**Sequence Variants of a Minibinder Against a YkgJ Family Cysteine Cluster Protein**

The target was a YkgJ family cysteine cluster protein from Planctomycetota, and the binder was a minibinder of 74 residues.

Target sequence: MPKTPAPKAPWYADGLKFTCTQCGNCCTGAPGYVYVDDEEIRMIAEFIGRSDGTLGREHLRRVGRRYSLTEDRRSGDCCFLKEVDGKRICSIYPVRPLQCRTWPFWDINLASPADWADAAKGCPGMNKGRHYDLVQIQLRAGAQSWGEVPV

Starting binder sequence: NELEELDELFGELFDIAMEINKYLKEHGIPPSKRFFRIYKRVMHYLRKGYPTIKEAKRLIRKLKKIFKKIKAAQ

Predicted structure:
Amino acid sequence: MPKTPAPKAPWYADGLKFTCTQCGNCCTGAPGYVYVDDEEIRMIAEFIGRSDGTLGREHLRRVGRRYSLTEDRRSGDCCFLKEVDGKRICSIYPVRPLQCRTWPFWDINLASPADWADAAKGCPGMNKGRHYDLVQIQLRAGAQSWGEVPV
Amino acid sequence: NELEELDELFGELFDIAMEINKYLKEHGIPPSKRFFRIYKRVMHYLRKGYPTIKEAKRLIRKLKKIFKKIKAAQ
């Protein structure tokens, strides 16, 4: 069956390496936004033992029509960043929002080898550890809701 | 207060950036260098510091102008 020519393979067609070192860099420092949707909120609430399926103002802040996890105003720490035995860890690591779980496989980092290299400057887990093949990369790049509430 | 104003502006900035990106993908249009630079900056604010109110307003204006141009070219 004839088909249109396949698109040119992306520069990362042979895969990329990444393993999160849990360095904490993305969970602290200058303040930011960690968008969460309703499903992610329910998953986090369940994980931390809340029965009502939601999170309080200690964990959520409204940002326009979306919600973000909160952070400590003094330190910039995400509300779920904890120090355990001298290490900074995410206390909800198994249920991290998609925004956190899909890093570094965001479209902005995948646009070119240079963009990937720039992202790697701030993320010590890039270019080492687990190998992700093309399909695994593309699934992560396409998975994001960015905190959008379904209509 | 200034934090509430910034959160509203960033929400608008992010929404416009996402809307343009979705439009480009839906219509098979490659992003321009100018759009992608702004889009990348917006995405970086998710991880590294808020924009100022002035910067957020400036980027919103730029994105609206870019989107208008993209639509006019269709």

Every structure and every outcome described here was computed by a model; none was measured.

The modelled site on the target combined three kinds of surface. Its centre was largely aromatic, with Y33, Y35, W103, W106 and W146 lying near the loop residues C26, P31 and G32. On one side ran a basic stretch, R61 to R66, with the acidic E71 nearby. On the other was a helix carrying D107, I108, A111 and D115. The starting binder met this surface with two helices and a loop. In its first helix, D7 paired with target R61, D15 paired with R65 and R66, and F10, F14 and M18 covered aromatic residues. In its second helix, Y39 and K40 faced the acidic helix, while L46 and R47 lay over the aromatic centre. The loop residue Y50 reached R61 and E71. Each variant below was built on the best design so far, called the incumbent, and was compared with it.

1. Our model suggests that L3F+L6F+Y50L hinders recognition of the target, and the starting design remained the incumbent. In the binder's loop, Y50 had touched target P31, G32 and Y33 and hydrogen-bonded to R61 and E71. L50 kept only the contacts with P31 and Y33. Leucine has no polar group in its side chain, which probably explains the lost hydrogen bonds. In the first helix, F3 gained contact with target R73, while F6 remained at the edge of Y33, much as L6 had been.

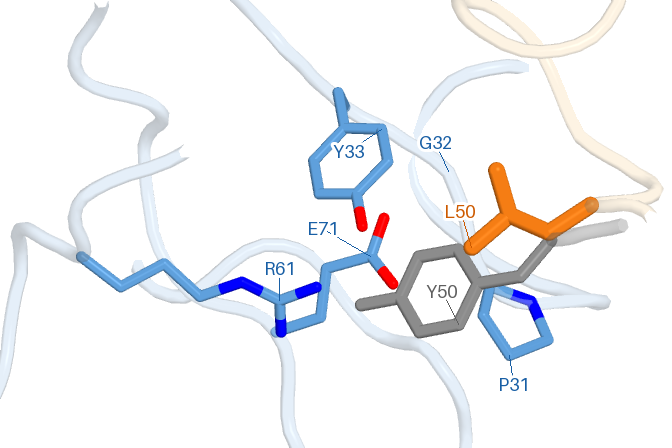
Close-up of Y50L, with the old side chain in gray, the new one in orange and target residues P31, G32, Y33, R61 and E71 in blue. These views use one predicted model apiece and draw its polar contacts as dashes; the text follows the consensus of the predictions, so the two can differ.

2. Basically, L3Y+F36Y+Y45F pushes predicted binding upward, and this variant became the incumbent. In the second helix, F36 had rested against target A111; the side chain of Y36 hydrogen-bonded to the backbone of I108. Tyrosine keeps phenylalanine's ring and adds a polar hydroxyl, a likely advantage here. In the first helix, Y3 settled against R73, which L3 had only approached. F45 showed a backbone-to-backbone hydrogen bond with Y33, a contact that does not depend directly on its side chain. The three mutations were not separated, so none can be credited alone.

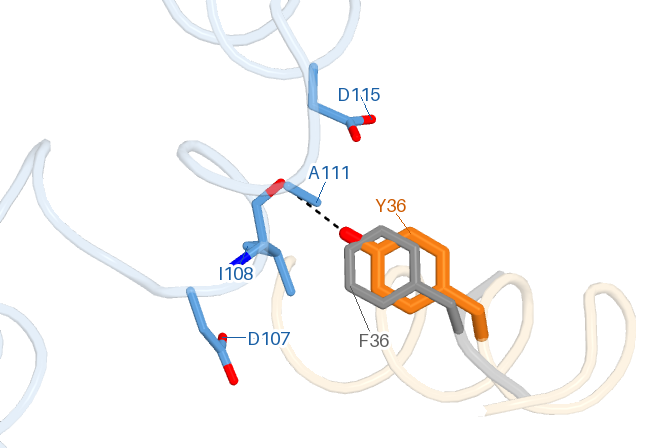
Close-up of F36Y with target residues D107, I108, A111 and D115.

3. Scored M18W+L46W+R47W. Verdict: a large predicted loss, so the incumbent stayed. L46 had touched target Y33, Y35, Q99, W106 and W146; W46 kept only Q99 and W106. Its neighbour R47 had covered C26, W103 and W106, whereas W47 kept only W103. W18 still met W146, as M18 had. New salt bridges from binder K22 to E148 and from K25 to D107 did not rescue the prediction. The bulk of the new rings at 46 and 47 may have cost contacts in the aromatic centre.

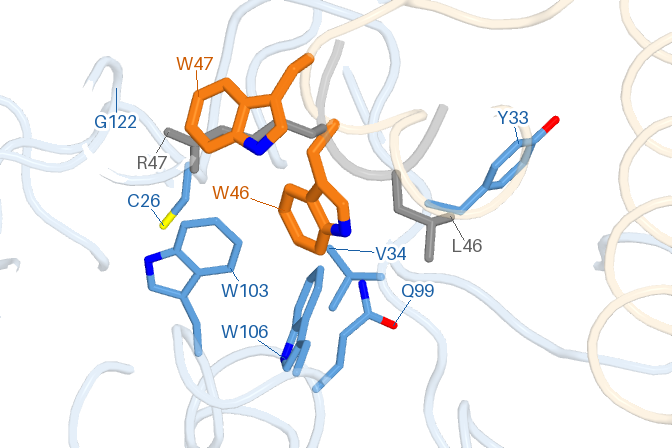
Close-up of L46W and R47W, with the old binder laid onto the new pose and target residues C26, Y33, V34, Q99, W103, W106 and G122 drawn.

4. Annotation for F14Y+R47M+Y50N: predicted affinity-reducing, and the incumbent was kept. In that incumbent, Y50 had hydrogen-bonded to target R61, E71 and the backbone of G32. N50 lost all three, though it touched P31 and Y33 and gained a backbone-to-backbone bond with P31. Asparagine is polar but smaller, so it was probably too short to replace tyrosine's reach. M47 kept C26 and W106 but lost W103. Y14 held on to Y35 and R66 and hydrogen-bonded to W146, so its contacts offer no clear fault.

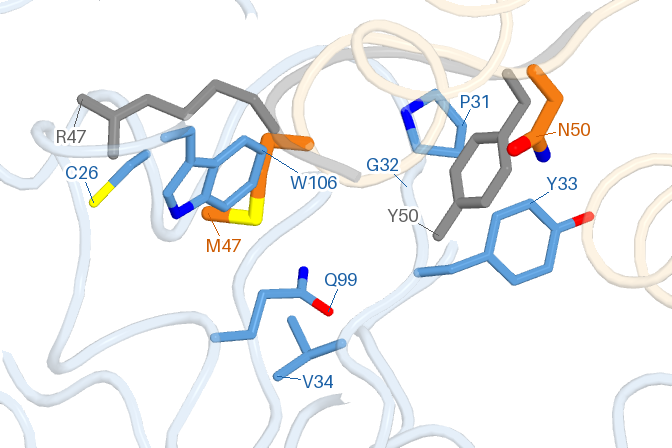
Close-up of Y50N and R47M with target residues C26, P31, G32, Y33, V34, Q99 and W106.

5. Our model suggests that D7S+K48Q greatly hinders recognition of the target; the incumbent was unchanged. D7, in the first helix, had formed a salt bridge with target R61, a hydrogen bond with Y33 and a contact with V63. K48, in the loop, had sat only at the margin of A30, P31 and G32. The variant's placement was too uncertain for new contacts to be read. Serine carries no charge and so cannot restore the salt bridge to R61, a plausible contributor to the loss.

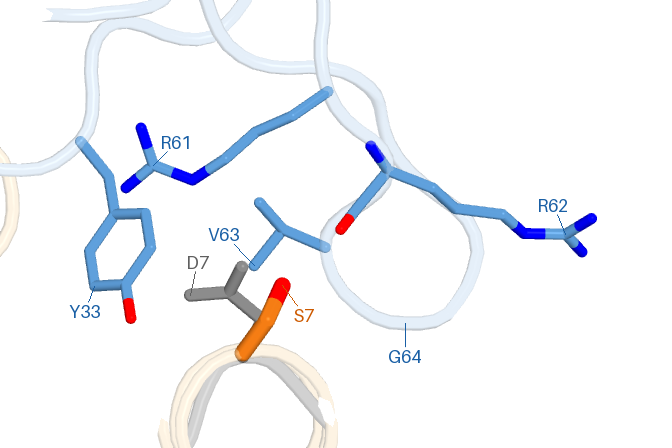
Close-up of D7S, with the variant laid onto the earlier design's pose and target residues Y33, R61, R62, V63 and G64 drawn.

6. Basically, D7N+M18F+R47E pushes predicted binding sharply downward, and the incumbent stood. The mutations touched three established contacts: D7 with target R61, Y33 and V63; M18 with W146; and R47 with C26, W103 and W106. Again the model offered no reliable placement. Asparagine is close to aspartate in size but uncharged, so loss of the pairing with R61 is a reasonable suspicion. The combined result cannot separate that effect from the charge reversal at 47 or the new ring at 18.

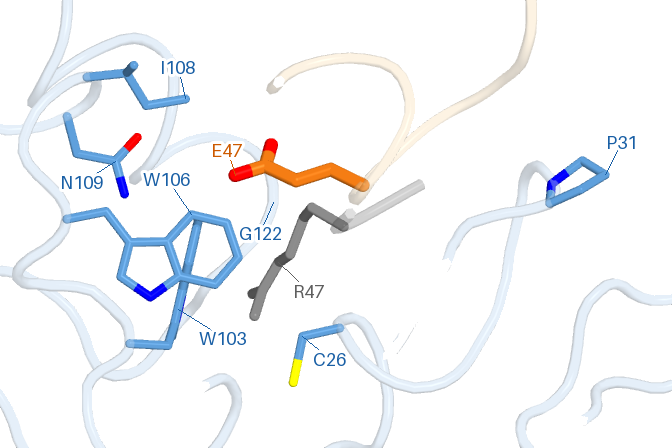
Close-up of R47E with target residues C26, P31, W103, W106, I108, N109 and G122.

7. Scored F14L+F45V+R47W. Verdict: a large predicted loss, with the incumbent retained. F14 had lain against target Y35, R66 and W146, F45 had shared a backbone hydrogen bond with Y33, and R47 had covered C26, W103 and W106. No trustworthy pose showed what replaced these contacts. L14 lacks the aromatic ring that F14 had offered to Y35 and W146, which may have contributed, but the other two mutations remain equally open as causes.

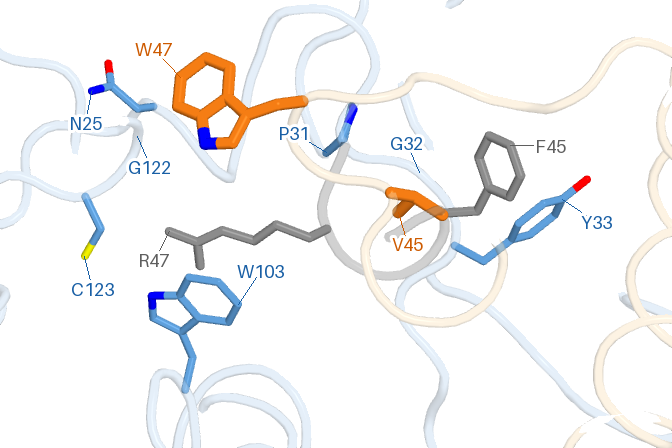
Close-up of R47W and F45V, with the variant laid onto the earlier design's pose and target residues N25, P31, G32, Y33, W103, G122 and C123 drawn.

8. Annotation for F10L+L46Y+R47E: strongly affinity-reducing by prediction, and the incumbent remained. F10 had covered target Y33 and Y35. L46 had spanned Y33, Y35, Q99, W106 and W146, and its backbone had hydrogen-bonded to Q99. R47 had met C26, W103 and W106. The variant could not be placed with confidence, so the fate of each contact is unknown. Reversing the charge at 47 is one possible reason, since glutamate cannot reproduce arginine's positive character.

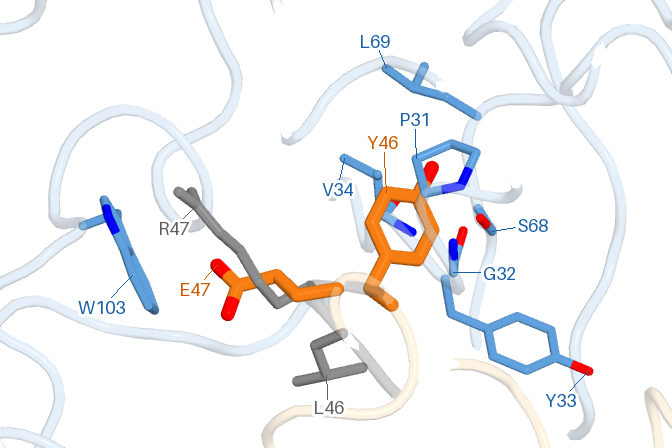
Close-up of L46Y and R47E, with the variant laid onto the earlier design's pose and target residues P31, G32, Y33, V34, S68, L69 and W103 drawn.

9. Our model suggests that E8N+Y39R greatly hinders recognition of the target, and the incumbent held. In the second helix, Y39 had touched target D107 and I108 and hydrogen-bonded to D107. R39 kept only a marginal approach to I108. Nearby, K40 lost its contact with I108, and D15 lost some of its contact with R65. N8 remained at the fringe of G64, as E8 had. The loss of tyrosine's aromatic ring was probably not made good by arginine's positive charge.

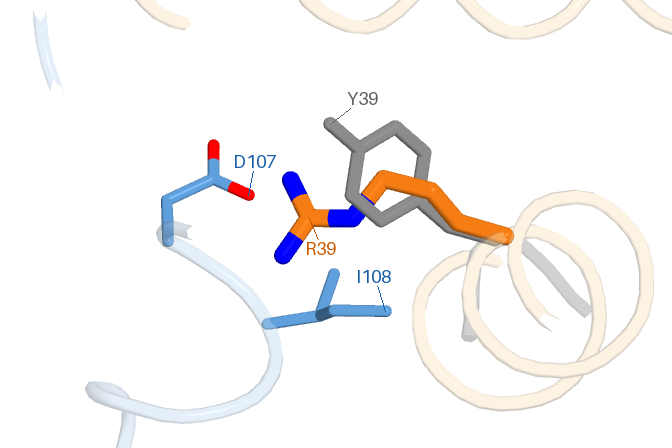
Close-up of Y39R with target residues D107 and I108.

10. Basically, M43Y+F45Y+Y50R pushes predicted binding downward, so the incumbent was not replaced. Y43 kept M43's contacts with target I108 and W146 and added W106. Y45 lost the backbone hydrogen bond with Y33. R50 exchanged Y50's hydrogen bonds for a salt bridge with E71, while its positive charge lay close to that of R61. It also touched P31 and Y33. With gains and losses mixed, the contacts do not settle which mutation was responsible.

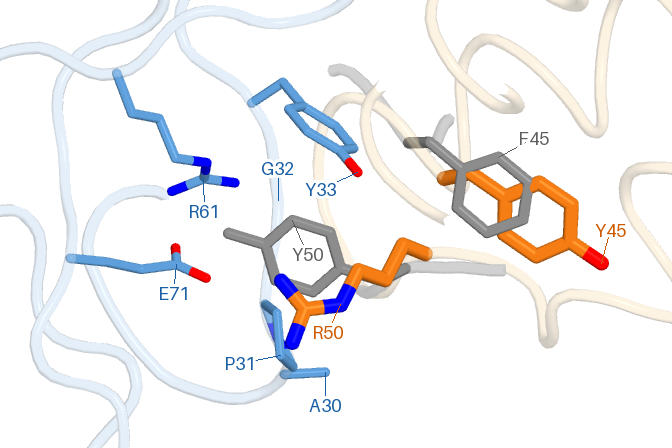
Close-up of Y50R and F45Y with target residues A30, P31, G32, Y33, R61 and E71.

11. Scored Y39R+R47H. Verdict: a large predicted loss, leaving the incumbent in place. R39 held no steady contact with the target, whereas Y39 had engaged D107 and I108. K40 again lost I108. H47 gave up C26 and W103 but kept W106 and gained a contact and a hydrogen bond with Q99. As before, the absence of the tyrosine ring at 39 may have mattered, although R47H could have contributed.

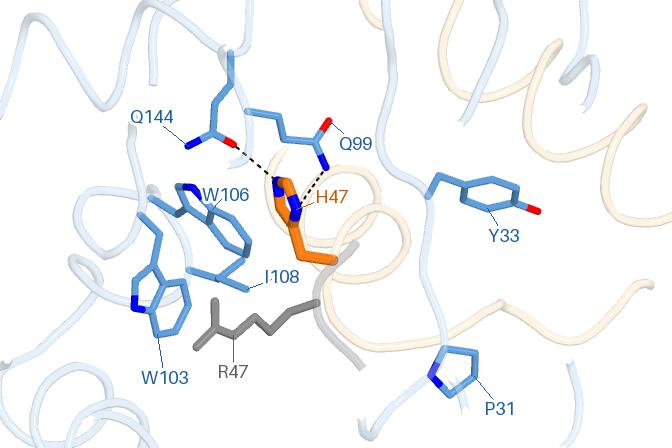
Close-up of R47H with target residues P31, Y33, Q99, W103, W106, I108 and Q144.

12. Annotation for K40V+R47L: predicted affinity-reducing, and the incumbent was carried forward. K40 had joined target D115 in a salt bridge and rested against I108; V40 only skirted I108. L47 retained W103 and W106 but lost C26. Valine has no charge with which to pair with D115, a likely part of the explanation. The variant does not isolate that effect from the change at 47.

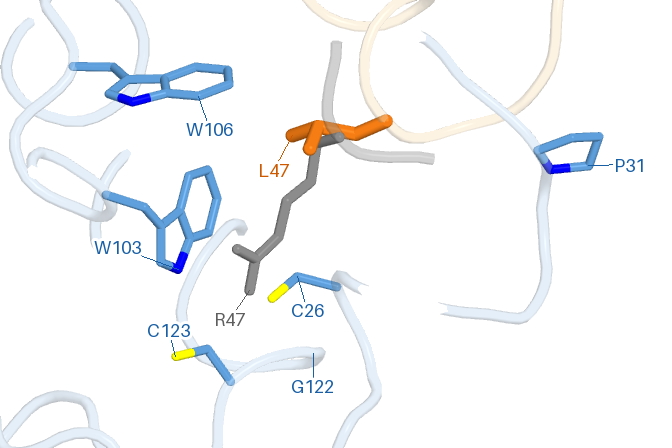
Close-up of R47L with target residues C26, P31, W103, W106, G122 and C123.

13. Our model suggests that M18E+Y39R+L46K greatly hinders recognition of the target; the incumbent survived. K46 moved to target A30 and G32, abandoning all of L46's previous contacts, including the backbone hydrogen bond to Q99. R47 lost C26 and W106. E18 was left only near W146, where its charge was probably a poor substitute for methionine's nonpolar side chain. R39 did form a salt bridge with D107 this time, yet the combination still fared badly.

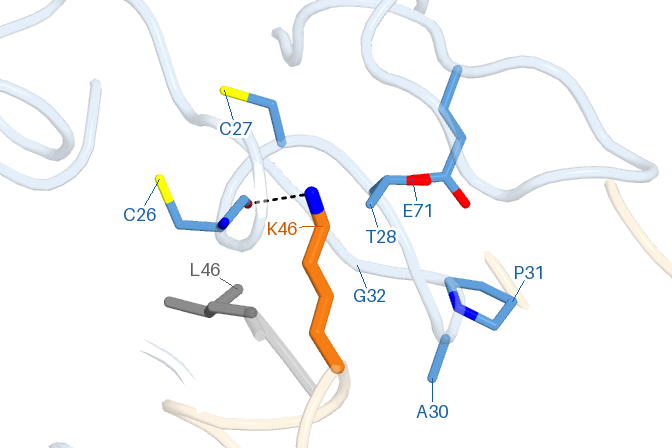
Close-up of L46K, with the old binder laid onto the new pose and target residues C26, C27, T28, A30, P31, G32 and E71 drawn.

14. Basically, F14P+D15M+R47K pushes predicted binding sharply downward, and the incumbent stayed. F14 had met target Y35, R66 and W146; D15 had paired with R65 and R66; R47 had covered C26, W103 and W106. The variant's pose was not dependable enough to show replacements. Methionine is uncharged and cannot renew D15's salt bridges, which may account for part of the loss. K47 preserved the positive charge, but its own effect remains hidden among the three.

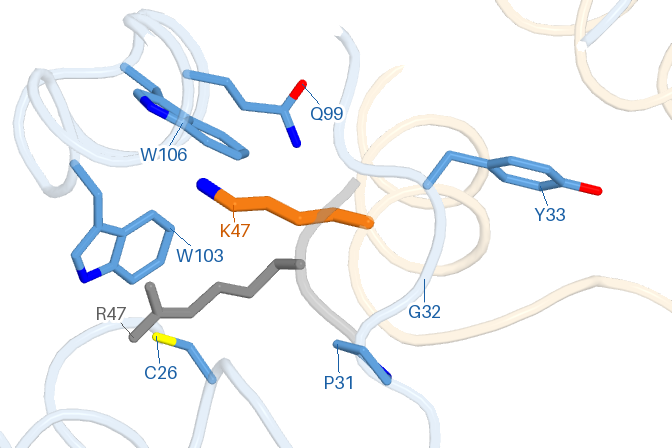
Close-up of R47K, with the variant laid onto the earlier design's pose and target residues C26, P31, G32, Y33, Q99, W103 and W106 drawn.

15. Scored Y36H+Y50R. Verdict: a predicted loss, and the incumbent was kept. H36 exchanged Y36's hydrogen bond to the backbone of target I108 for one with D115. R50 touched P31 and formed a salt bridge with E71, but again lay near the like charge of R61. Elsewhere, binder N21 and K25 both engaged D107, and K40 reached D118. These added polar contacts would not by themselves suggest a poorer result, so the contacts leave it unexplained.

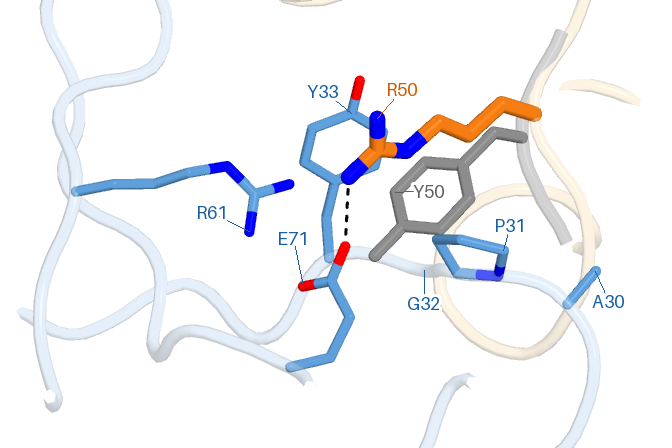
Close-up of Y50R with target residues A30, P31, G32, Y33, R61 and E71.

16. Annotation for L6M+F10Y+R47I: strongly affinity-reducing by prediction, with no change of incumbent. F10 had lain against target Y33 and Y35, L6 had been at the edge of Y33, and R47 had covered C26, W103 and W106. The new arrangement could not be modelled with confidence. Isoleucine lacks arginine's positive charge, a possible factor, but neither that nor the hydroxyl added at position 10 was tested alone.

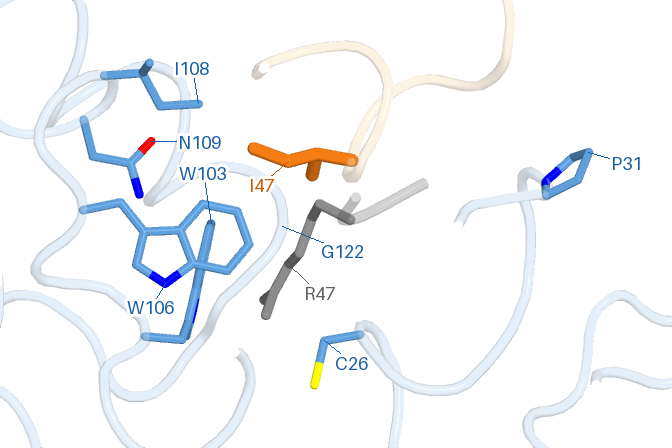
Close-up of R47I with target residues C26, P31, W103, W106, I108, N109 and G122.

17. Our model suggests that L46R+Y50R enhances recognition of the target, and this variant became the incumbent. R46 kept the backbone hydrogen bond to target Q99 and the contacts with Q99 and W106, while giving up Y33, Y35 and W146. R50 touched Y33 and formed a salt bridge with E71, despite lying near the like charges of R61 and R73. D7 gained a backbone-to-backbone bond with G64, and M43 lost W146. The opposite charges of R50 and E71 probably helped, but the same pairing appeared in two losing combinations, so it cannot explain the gain alone.

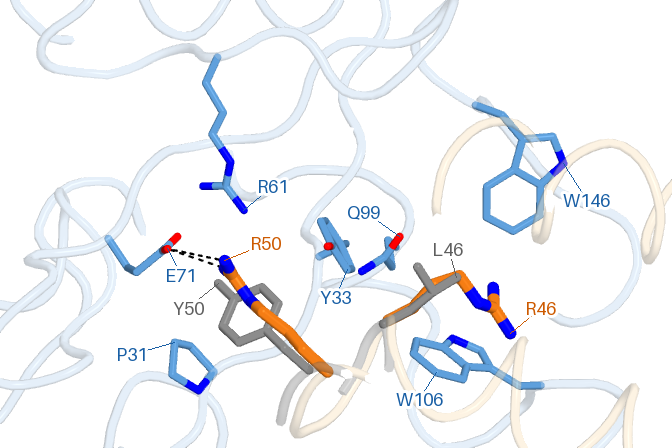
Close-up of Y50R and L46R with target residues P31, Y33, R61, E71, Q99, W106 and W146.

The best design was therefore the L46R+Y50R variant, which also carried L3Y, F36Y and Y45F. It was predicted to be far better than the starting design.

Final binder sequence: NEYEELDELFGELFDIAMEINKYLKEHGIPPSKRFYRIYKRVMHFRRKGRPTIKEAKRLIRKLKKIFKKIKAAQ

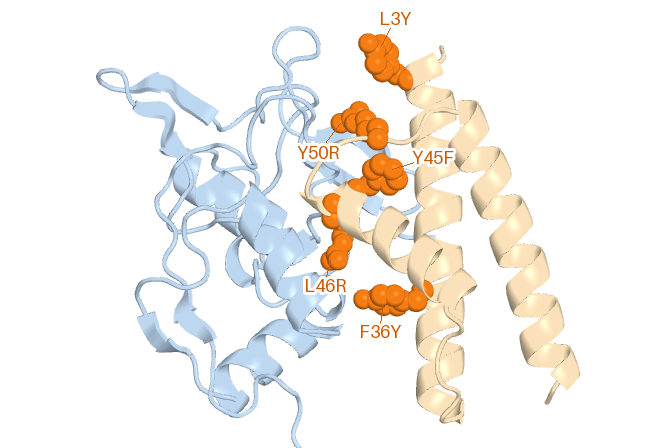
The whole final complex, with the target in pale blue, the binder in pale orange and the side chains that differ from the start shown as orange spheres.

Taken together, the predictions favor a binder that matches each part of this target with a different chemistry. Against the basic stretch, they favor acidic side chains at D7 and D15, facing R61, R65 and R66; the variants that removed either charge lost heavily, though always alongside other mutations. Against the aromatic centre, they favor phenylalanine at 10 and 14 and methionine at 18, as no tested replacement appeared in a winning combination. R47 is best left alone: tryptophan, methionine, glutamate, histidine, leucine, lysine and isoleucine all featured in losses, although never by themselves.

Facing the target's acidic helix, the predictions favor tyrosine at 39, lysine at 40 and tyrosine at 36. The warning against arginine at 39 is the most consistent, because it recurred in three large losses, even when it paired with D107. At 46, tryptophan, tyrosine and lysine accompanied losses, whereas arginine accompanied a gain. At 50, leucine and asparagine gave up the link to E71. Arginine kept it, but succeeded only together with L46R, so these two positions are best considered as a pair. The main things to avoid are losing charges that pair across the interface and assuming that any positive side chain will serve wherever the target is acidic.